Mutations in a nanobody designed against MsrB

The target is the peptide methionine sulfoxide reductase MsrB.

Target sequence: MSEKVQKSEHEWQQQLTPEQYRVTREKGTERPFTGDYQVSDEQGIYHCVCCGAPLFENEHKFDAGCGWPSFDRPLADASIEEHLDTSHGMRRIEVTCRRCDSHLGHVFPDGPQDTTGLRYCINSVSLDFHPGE

Starting nanobody, numbered sequentially along the chain: QVQLQESGGGLVQAGGSLRLSCAVSGSTLRYYFMDWYRQAPGKQRELVASLFVTGLKDYADSVKGRFTITRDNAKNTVYLQMNSLKPEDTAVYYCHAERVPIGPFARSGDYWGQGTQVTVSS

Predicted starting complex, target first:
């Protein structure tokens, strides 16, 4: 189990851009089609923007047409947690970073059926892409 | 049309076990939150266990460690394994399905089974 990363809200605000803070620490959602979720076809690992934990890889990314980066699965042994989210009158599954509790997005059952059937719909500002990993 | 059919209830002595089944027809269960609720006489219906599409499970504190929710996608069926049963587990148990909303305005329909009686004698 990875060691938890805990920081004060002030410390996070010093480290993160306002939009990164709003999404990851205040559970905001980036506007669709505004994030920089298409880097290239280059292989690499998407890390938690807050704590650096490896979460997703480009091989599992697919075009869902929804305006946010989408993955059919997290990395094996990724520091991902799933939580019931009843906000906005809906029951959804929130996805967070287990290591630092960063809000990442949600997971849905309408992903590619020839793989997992799942769509991890992740805010691009919650991720930091490391090419070549 | 989605339909839920429970089975497996009955009378059991305290300390015993039962396995409830909930067969789903009319849709594949992978699109749904699947829940077990129970209602004892004179009490409100309470959530007992939930199984999310990702395999995430959640339980009421009163049943943690004793009850296990599972599913069999090939049989389109959800189960509730109930071990170490106590008289206070006596209730009608209901299977419940709630569709996972895919879009921001998708209306979640929910569906209930007819219920199956579980009676735990002391």
């Amino acid at each position: 189990m990875s060691e938890k990363v805990q920081k004060s809200e002030h410390e996070w605000q010093q480290q993160l851009t306002p939009e990164q803070y709003r999404v990851t620490r205040e559970k905001g959602t980036e506007r669709p089609f505004t994030g920089d979720y298409q880097v290239s076809d280059e292989q690499g690992i998407y890390h938690c923007v807050c704590c650096g934990a490896p979460l997703f890889e480009n091989e599992h990314k697919f075009d869902a047409g929804c305006g946010w980066p989408s993955f059919d699965r997290p990395l094996a042994d990724a520091s991902i947690e799933e939580h019931l989210d009843t906000s906005h009158g809906m029951r959804r599954i929130e996805v967070t970073c287990r290591r630092c509790d960063s809000h990442l997005g949600h997971v849905f059952p309408d992903g590619p059926q020839d793989t997992t059937g799942l769509r991890y719909c992740i805010n691009s500002v919650s991720l930091d892409f490391h090419p070549g990993e | 049309q989605v339909q839920l059919q429970e089975s497996g209830g009955g009378l059991v002595q305290a300390g015993g076990s039962l396995r409830l089944s909930c067969a789903v027809s009319g849709s594949t269960l992978r699109y749904y939150f699947m829940d077990w609720y129970r209602q004892a006489p004179g009490k409100q219906r309470e959530l007992v266990a939930s199984l999310f599409v990702t395999g995430l499970k959640d339980y009421a504190d009163s049943v943690k460690g004793r009850f296990t929710i599972t599913r069999d996608n090939a049989k389109n069926t959800v189960y509730l394994q109930m071990n170490s049963l106590k008289p206070e587990d006596t209730a009608v148990y209901y299977c419940h399905a709630e569709r996972v909303p895919i879009g921001p305005f998708a209306r979640s329909g929910d569906y209930w089974g007819q219920g199956t009686q579980v009676t735990v004698s002391s």

All structures and effects described here come from a prediction model, and none has been measured in a binding experiment.

The first mutant carries Phe52→Ile in CDR2 of the nanobody, and its predicted binding is weaker than that of the starting design. Phe52 rests against the target's Ile93, whereas with isoleucine the model cannot place the nanobody reliably. Both side chains are hydrophobic, which suggests that this spot also needs the reach or the flat face of a ring. The starting design remains the template, the best design so far on which each new mutant is built.

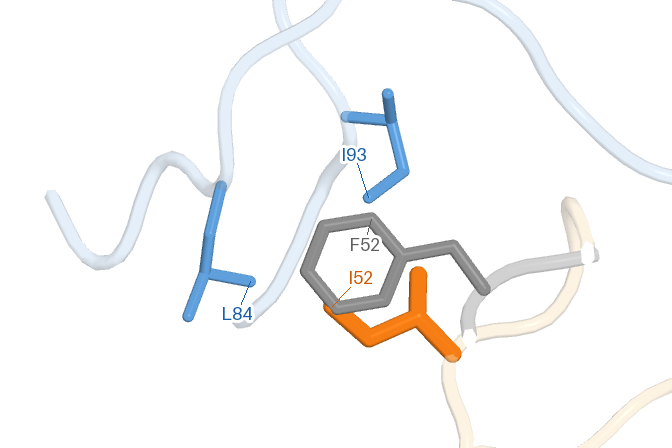
Phe52→Ile near target Leu84 and Ile93, with the old side chain in gray, the new one in orange and the target's residues in blue. Throughout, dashed lines are the polar contacts of just the one model drawn; the text goes by what most predictions agree on, which may be fewer bonds.

Pro101→Gly, in CDR3, is disfavored by the calculation. The proline lies against the target's Met90, and the glycine replaces that contact with a main-chain hydrogen bond to target Arg91. The new bond apparently does not make up for the missing side chain, and the flexibility of glycine may also make the loop more costly to order. The mutation is dropped.

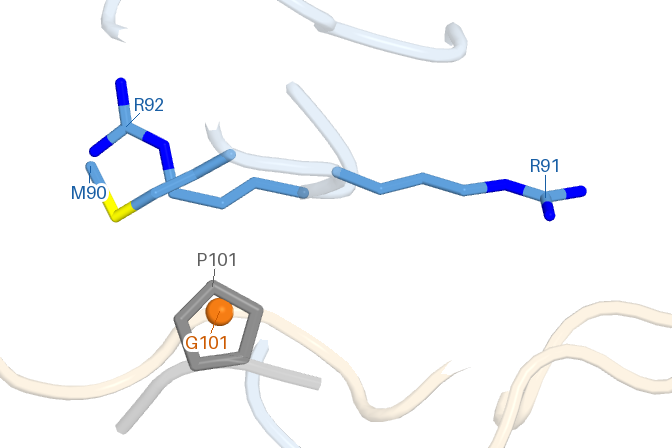
Pro101→Gly, shown with target Met90, Arg91 and Arg92.

Asp35→Phe, in CDR1, gives a predicted loss. Asp35 forms a salt bridge with the target's Arg91, and the phenylalanine mutant has no dependable binding arrangement in the model. A bulky, uncharged ring cannot make that salt bridge and may crowd the arginine as well. The template keeps its aspartate.

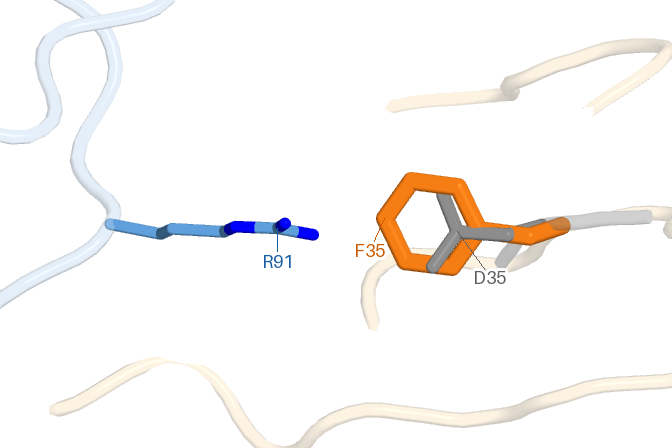
Asp35→Phe beside target Arg91.

The next mutant combines Phe33→Lys in CDR1 with Pro104→Met in CDR3, and is predicted to destabilize the complex severely. In the template, Phe33 lies across target Arg91, Arg92 and Ile93, while Pro104 has no lasting contact with the target. The mutant's position on the target is too uncertain to read contacts from. Putting a positive charge next to two arginines in place of a ring is a plausible cause, but the proline may help shape CDR3, and this pair does not separate the two effects. Neither mutation is kept.

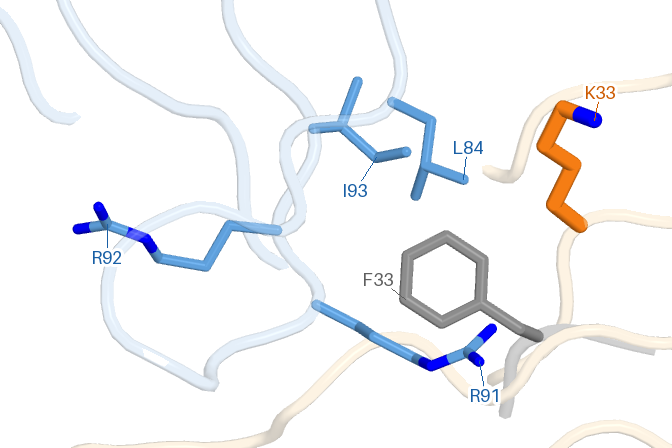
Phe33→Lys among target Leu84, Arg91, Arg92 and Ile93.

With Tyr31→Phe in CDR1, predicted binding is essentially unchanged. Either ring sits against the target's Pro109, a common pairing between an aromatic face and a proline. The tyrosine hydroxyl therefore seems to contribute little, and Tyr31 stays in the template.

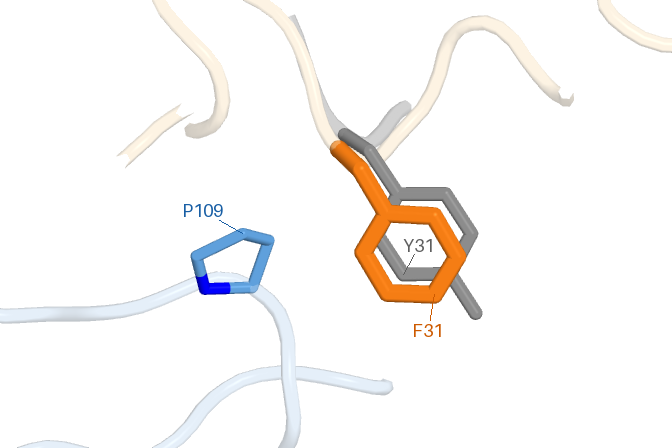
Tyr31→Phe next to target Pro109.

The calculation is likewise indifferent to Leu56→Thr in CDR2. Leucine leans on the target's Glu82, and threonine hydrogen-bonds to the same residue. Elsewhere, the nanobody's Pro101 picks up a contact with target Arg92. A polar partner suits a glutamate, but both groups must give up water to form the bond, which may explain why the exchange comes out even. Leu56 is retained.

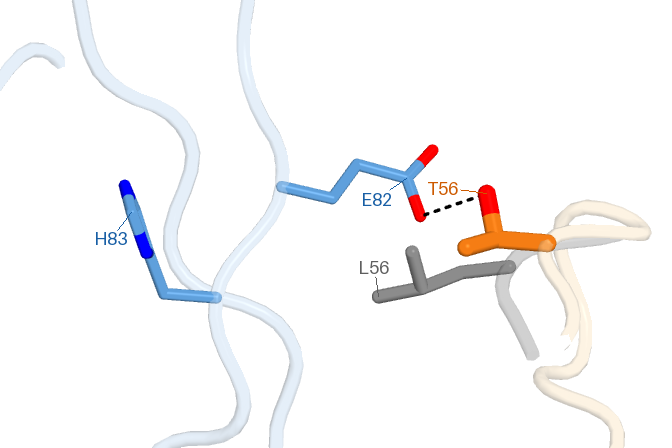
Leu56→Thr with target Glu82 and His83.

Val100→Arg and Ile102→Trp, made together in CDR3, leave the design inferior by the score. In the template, Val100 touches the target's Pro109, and Ile102 lies against its Phe108 and Asp110. With both replaced, the model finds no convincing placement for the nanobody. The new side chains are much larger, and the arginine brings positive charge to a surface that already carries Arg91 and Arg92. Crowding or repulsion could be responsible, though neither mutation can be singled out, and both are discarded.

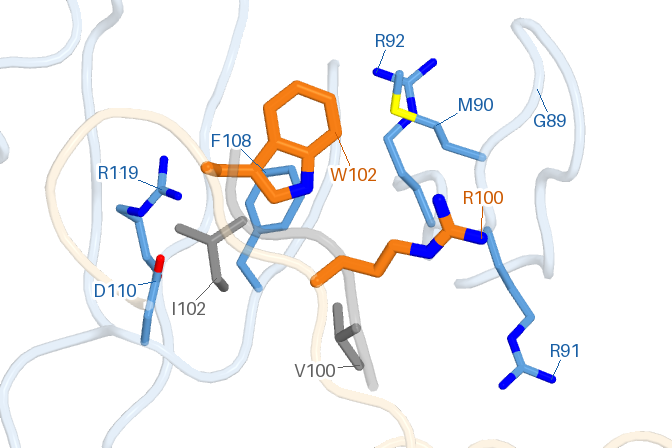
Val100→Arg and Ile102→Trp, with target Gly89, Met90, Arg91, Arg92, Phe108, Asp110 and Arg119.

Thr54→Ala, in CDR2, makes no appreciable difference to predicted binding. The threonine hydrogen-bonds to target Glu82 and nestles against that residue, Val107 and Leu118, all of which the alanine only grazes. The nanobody's Leu56 shifts from target Glu82 to His83, and its Glu98 loses close packing against target Arg91. The contacts would suggest a loss, so they do not explain the result well; the interactions of Thr54 may be worth less than they appear. The template is unchanged.

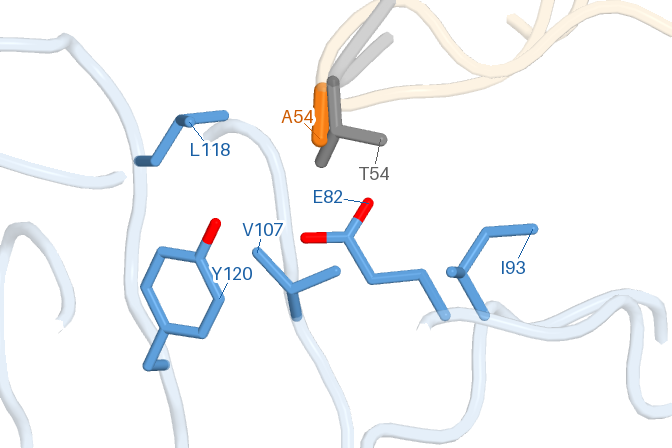
Thr54→Ala, surrounded by target Glu82, Ile93, Val107, Leu118 and Tyr120.

Pairing Thr54→Val in CDR2 with Ile102→Pro in CDR3 yields a mutant about level with the template by the score. Valine has nearly the shape of threonine and keeps the contacts with target Glu82, Val107 and Leu118, but it cannot form the hydrogen bond. Pro102 gives up the isoleucine's contacts with target Phe108 and Asp110, and its backbone hydrogen-bonds to target Arg119. The nanobody's Glu98 again loses its packing against Arg91. The valine result agrees with the alanine mutant in suggesting that the hydroxyl is dispensable, although the two mutations here could be offsetting each other. Neither is carried forward.

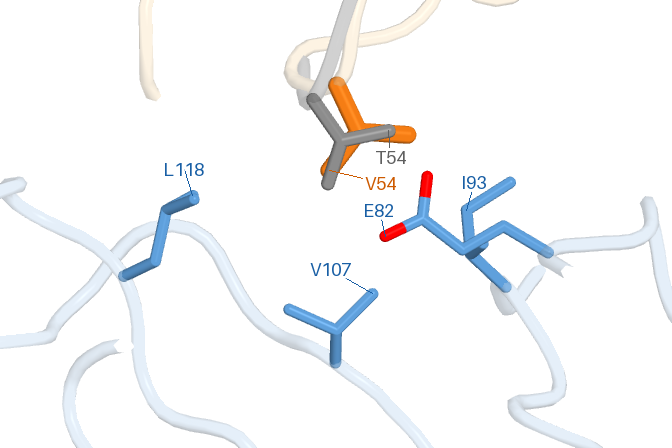
Thr54→Val near target Glu82, Ile93, Val107 and Leu118.

Phe33→Val, in CDR1, produces a large predicted loss. The ring's contacts with target Arg91, Arg92 and Ile93 give way to a complex that the model cannot settle. Valine is hydrophobic but short and branched, and probably cannot cover the same stretch of the target. Because this mutation stands alone, it shows that replacing Phe33 can be very costly in the model without any added charge. The phenylalanine stays.

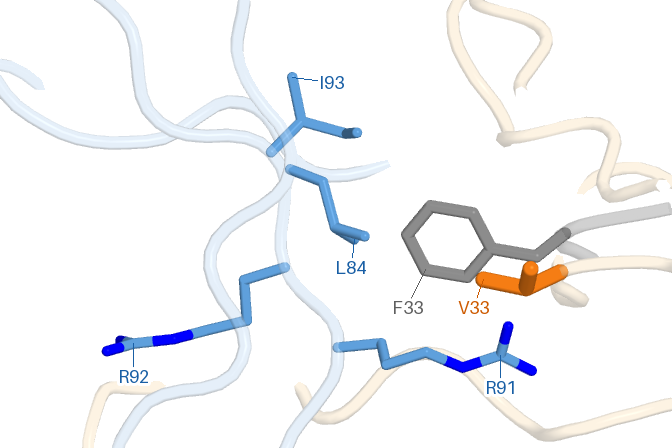
Phe33→Val with target Leu84, Arg91, Arg92 and Ile93.

At the same position, Phe33→Gln is strongly disfavored by the calculation. Once more, no reliable arrangement replaces the ring's contacts with target Arg91, Arg92 and Ile93. Glutamine is longer than valine and can form hydrogen bonds, yet it does not substitute for the ring either. What lysine, valine and glutamine all lack is a broad aromatic face, which is well suited to lying against arginine and isoleucine side chains and is probably what this site needs. The template keeps Phe33.

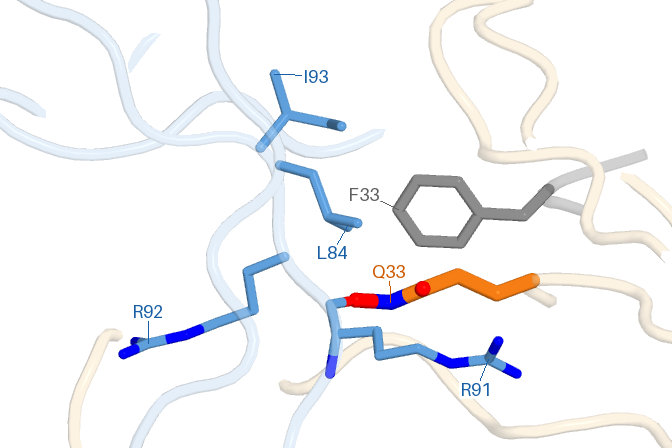
Phe33→Gln in the vicinity of target Leu84, Arg91, Arg92 and Ile93.

Phe52→Trp, in CDR2, is predicted to stabilize the complex. Where phenylalanine packs against only the target's Ile93, the larger indole keeps that contact and extends over Glu82, His83 and Leu84 on the neighboring strand. Nearby, the nanobody's Pro101 gains a contact with target Arg92 while Phe33 loses one. Tryptophan thus ranks above phenylalanine and isoleucine below it, suggesting that this part of the target rewards a wide, flat side chain that spans both strands. This mutant becomes the template.

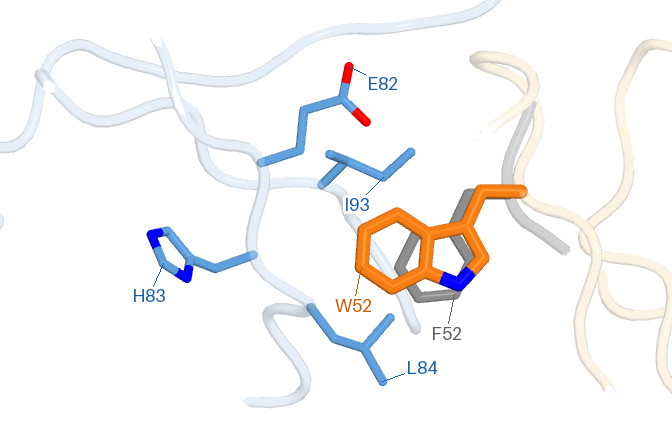
Phe52→Trp alongside target Glu82, His83, Leu84 and Ile93.

On the Trp52 template, Asp35→Gly in CDR1 together with Ser108→Gly in CDR3 makes predicted binding much weaker. Asp35 had its salt bridge to target Arg91 and Ser108 touched target Met90, but neither glycine maintains any contact with the target. The nanobody's Pro101 also comes away from target Arg92. Losing the salt bridge is a likely contributor, in line with the Asp35→Phe result, but the lost serine contact and a more flexible backbone may share the cost. Both mutations are left behind.

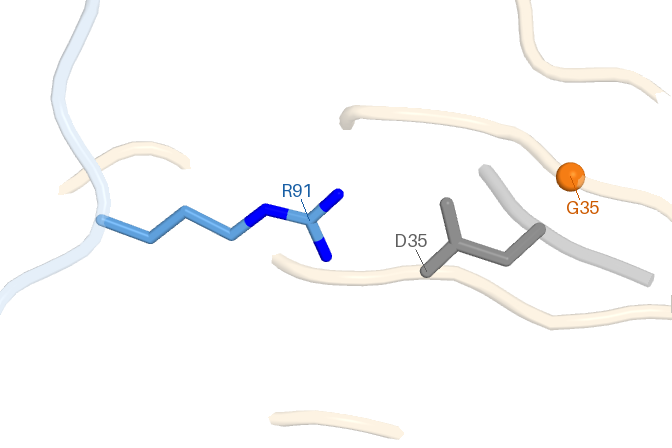
Asp35→Gly opposite target Arg91.

Val53→Ile in CDR2, combined with Pro101→Tyr in CDR3, brings a predicted gain. Valine touches the target's Pro109, while the slightly longer isoleucine also reaches Ile93, Phe108 and Leu118, filling out a hydrophobic patch. Tyr101 keeps the proline's contacts with target Met90 and Arg92, adds His88, and forms a main-chain hydrogen bond with Arg91. The nanobody's Phe33 and Val100 now both meet target Arg92, and Thr54 loses touch with target Leu118.

Unlike proline, tyrosine has a backbone NH available for hydrogen bonding. Gly101 also bonded to the Arg91 backbone and was disfavored, so any benefit at this position probably depends on having side-chain packing too. Neither mutation is tested alone, and the gain belongs to the pair. Both enter the template.

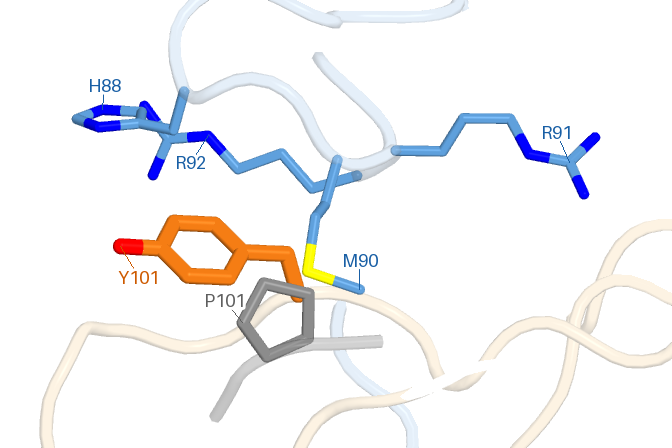
Pro101→Tyr with target His88, Met90, Arg91 and Arg92.

Asp35→Glu, in CDR1, is far inferior to this template by the score. The glutamate still forms a salt bridge with target Arg91, but the contacts around it change. The nanobody's Glu98 loses its hydrogen bond to the Arg91 backbone, and Phe33 and Val100 both lose target Arg92, while Thr54 regains target Leu118. The extra methylene seems to preserve the charge pair at the expense of the surrounding fit. Taken with the phenylalanine and glycine mutants, this suggests that position 35 needs both the charge and the short length of aspartate, which is retained.

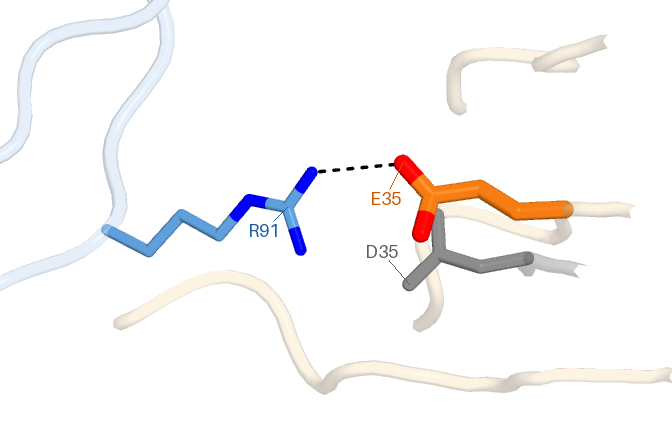
Asp35→Glu facing target Arg91.

The best design overall carries Phe52→Trp, Val53→Ile and Pro101→Tyr. Its predicted binding is much stronger than that of the starting nanobody, and the model is confident in its interface.

Final nanobody sequence: QVQLQESGGGLVQAGGSLRLSCAVSGSTLRYYFMDWYRQAPGKQRELVASLWITGLKDYADSVKGRFTITRDNAKNTVYLQMNSLKPEDTAVYYCHAERVYIGPFARSGDYWGQGTQVTVSS

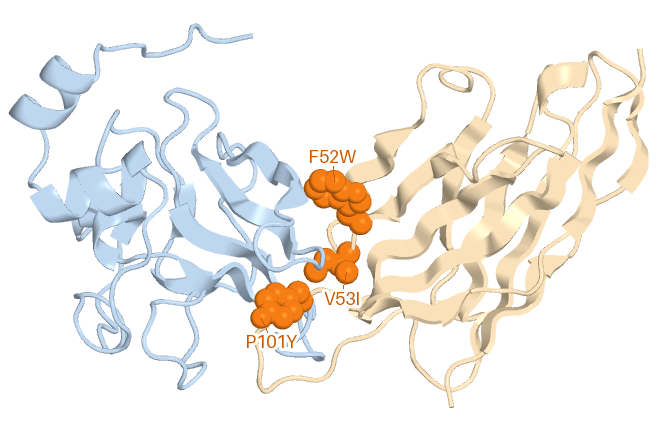
The whole final complex, with the target in pale blue, the nanobody in pale orange and the side chains that differ from the start as orange spheres.

Against this face of MsrB, the predictions favor a close fit around target Arg91, Arg92 and Ile93. The nanobody supplies it with an aromatic ring at position 33 and a short acidic side chain at 35, while Glu98, which was never varied, makes a further salt bridge to Arg91. The predictions also favor broad packing around that center: tryptophan at 52 over target Glu82 to Leu84 and, as a pair, isoleucine at 53 in the hydrophobic patch by target Phe108 and Leu118 and tyrosine at 101 against the loop bearing His88 and Met90. Nanobody positions 31, 54 and 56 look more tolerant, accepting either aromatic ring tried at 31 and both polar and nonpolar side chains at 54 and 56.

The changes to avoid, according to the calculation, are removing the ring at 33 or 52, lengthening or neutralizing Asp35, putting glycine at 101, and introducing arginine at 100 together with tryptophan at 102. Keeping a salt bridge or adding a hydrogen bond is not enough for a predicted gain when the packing around it is lost.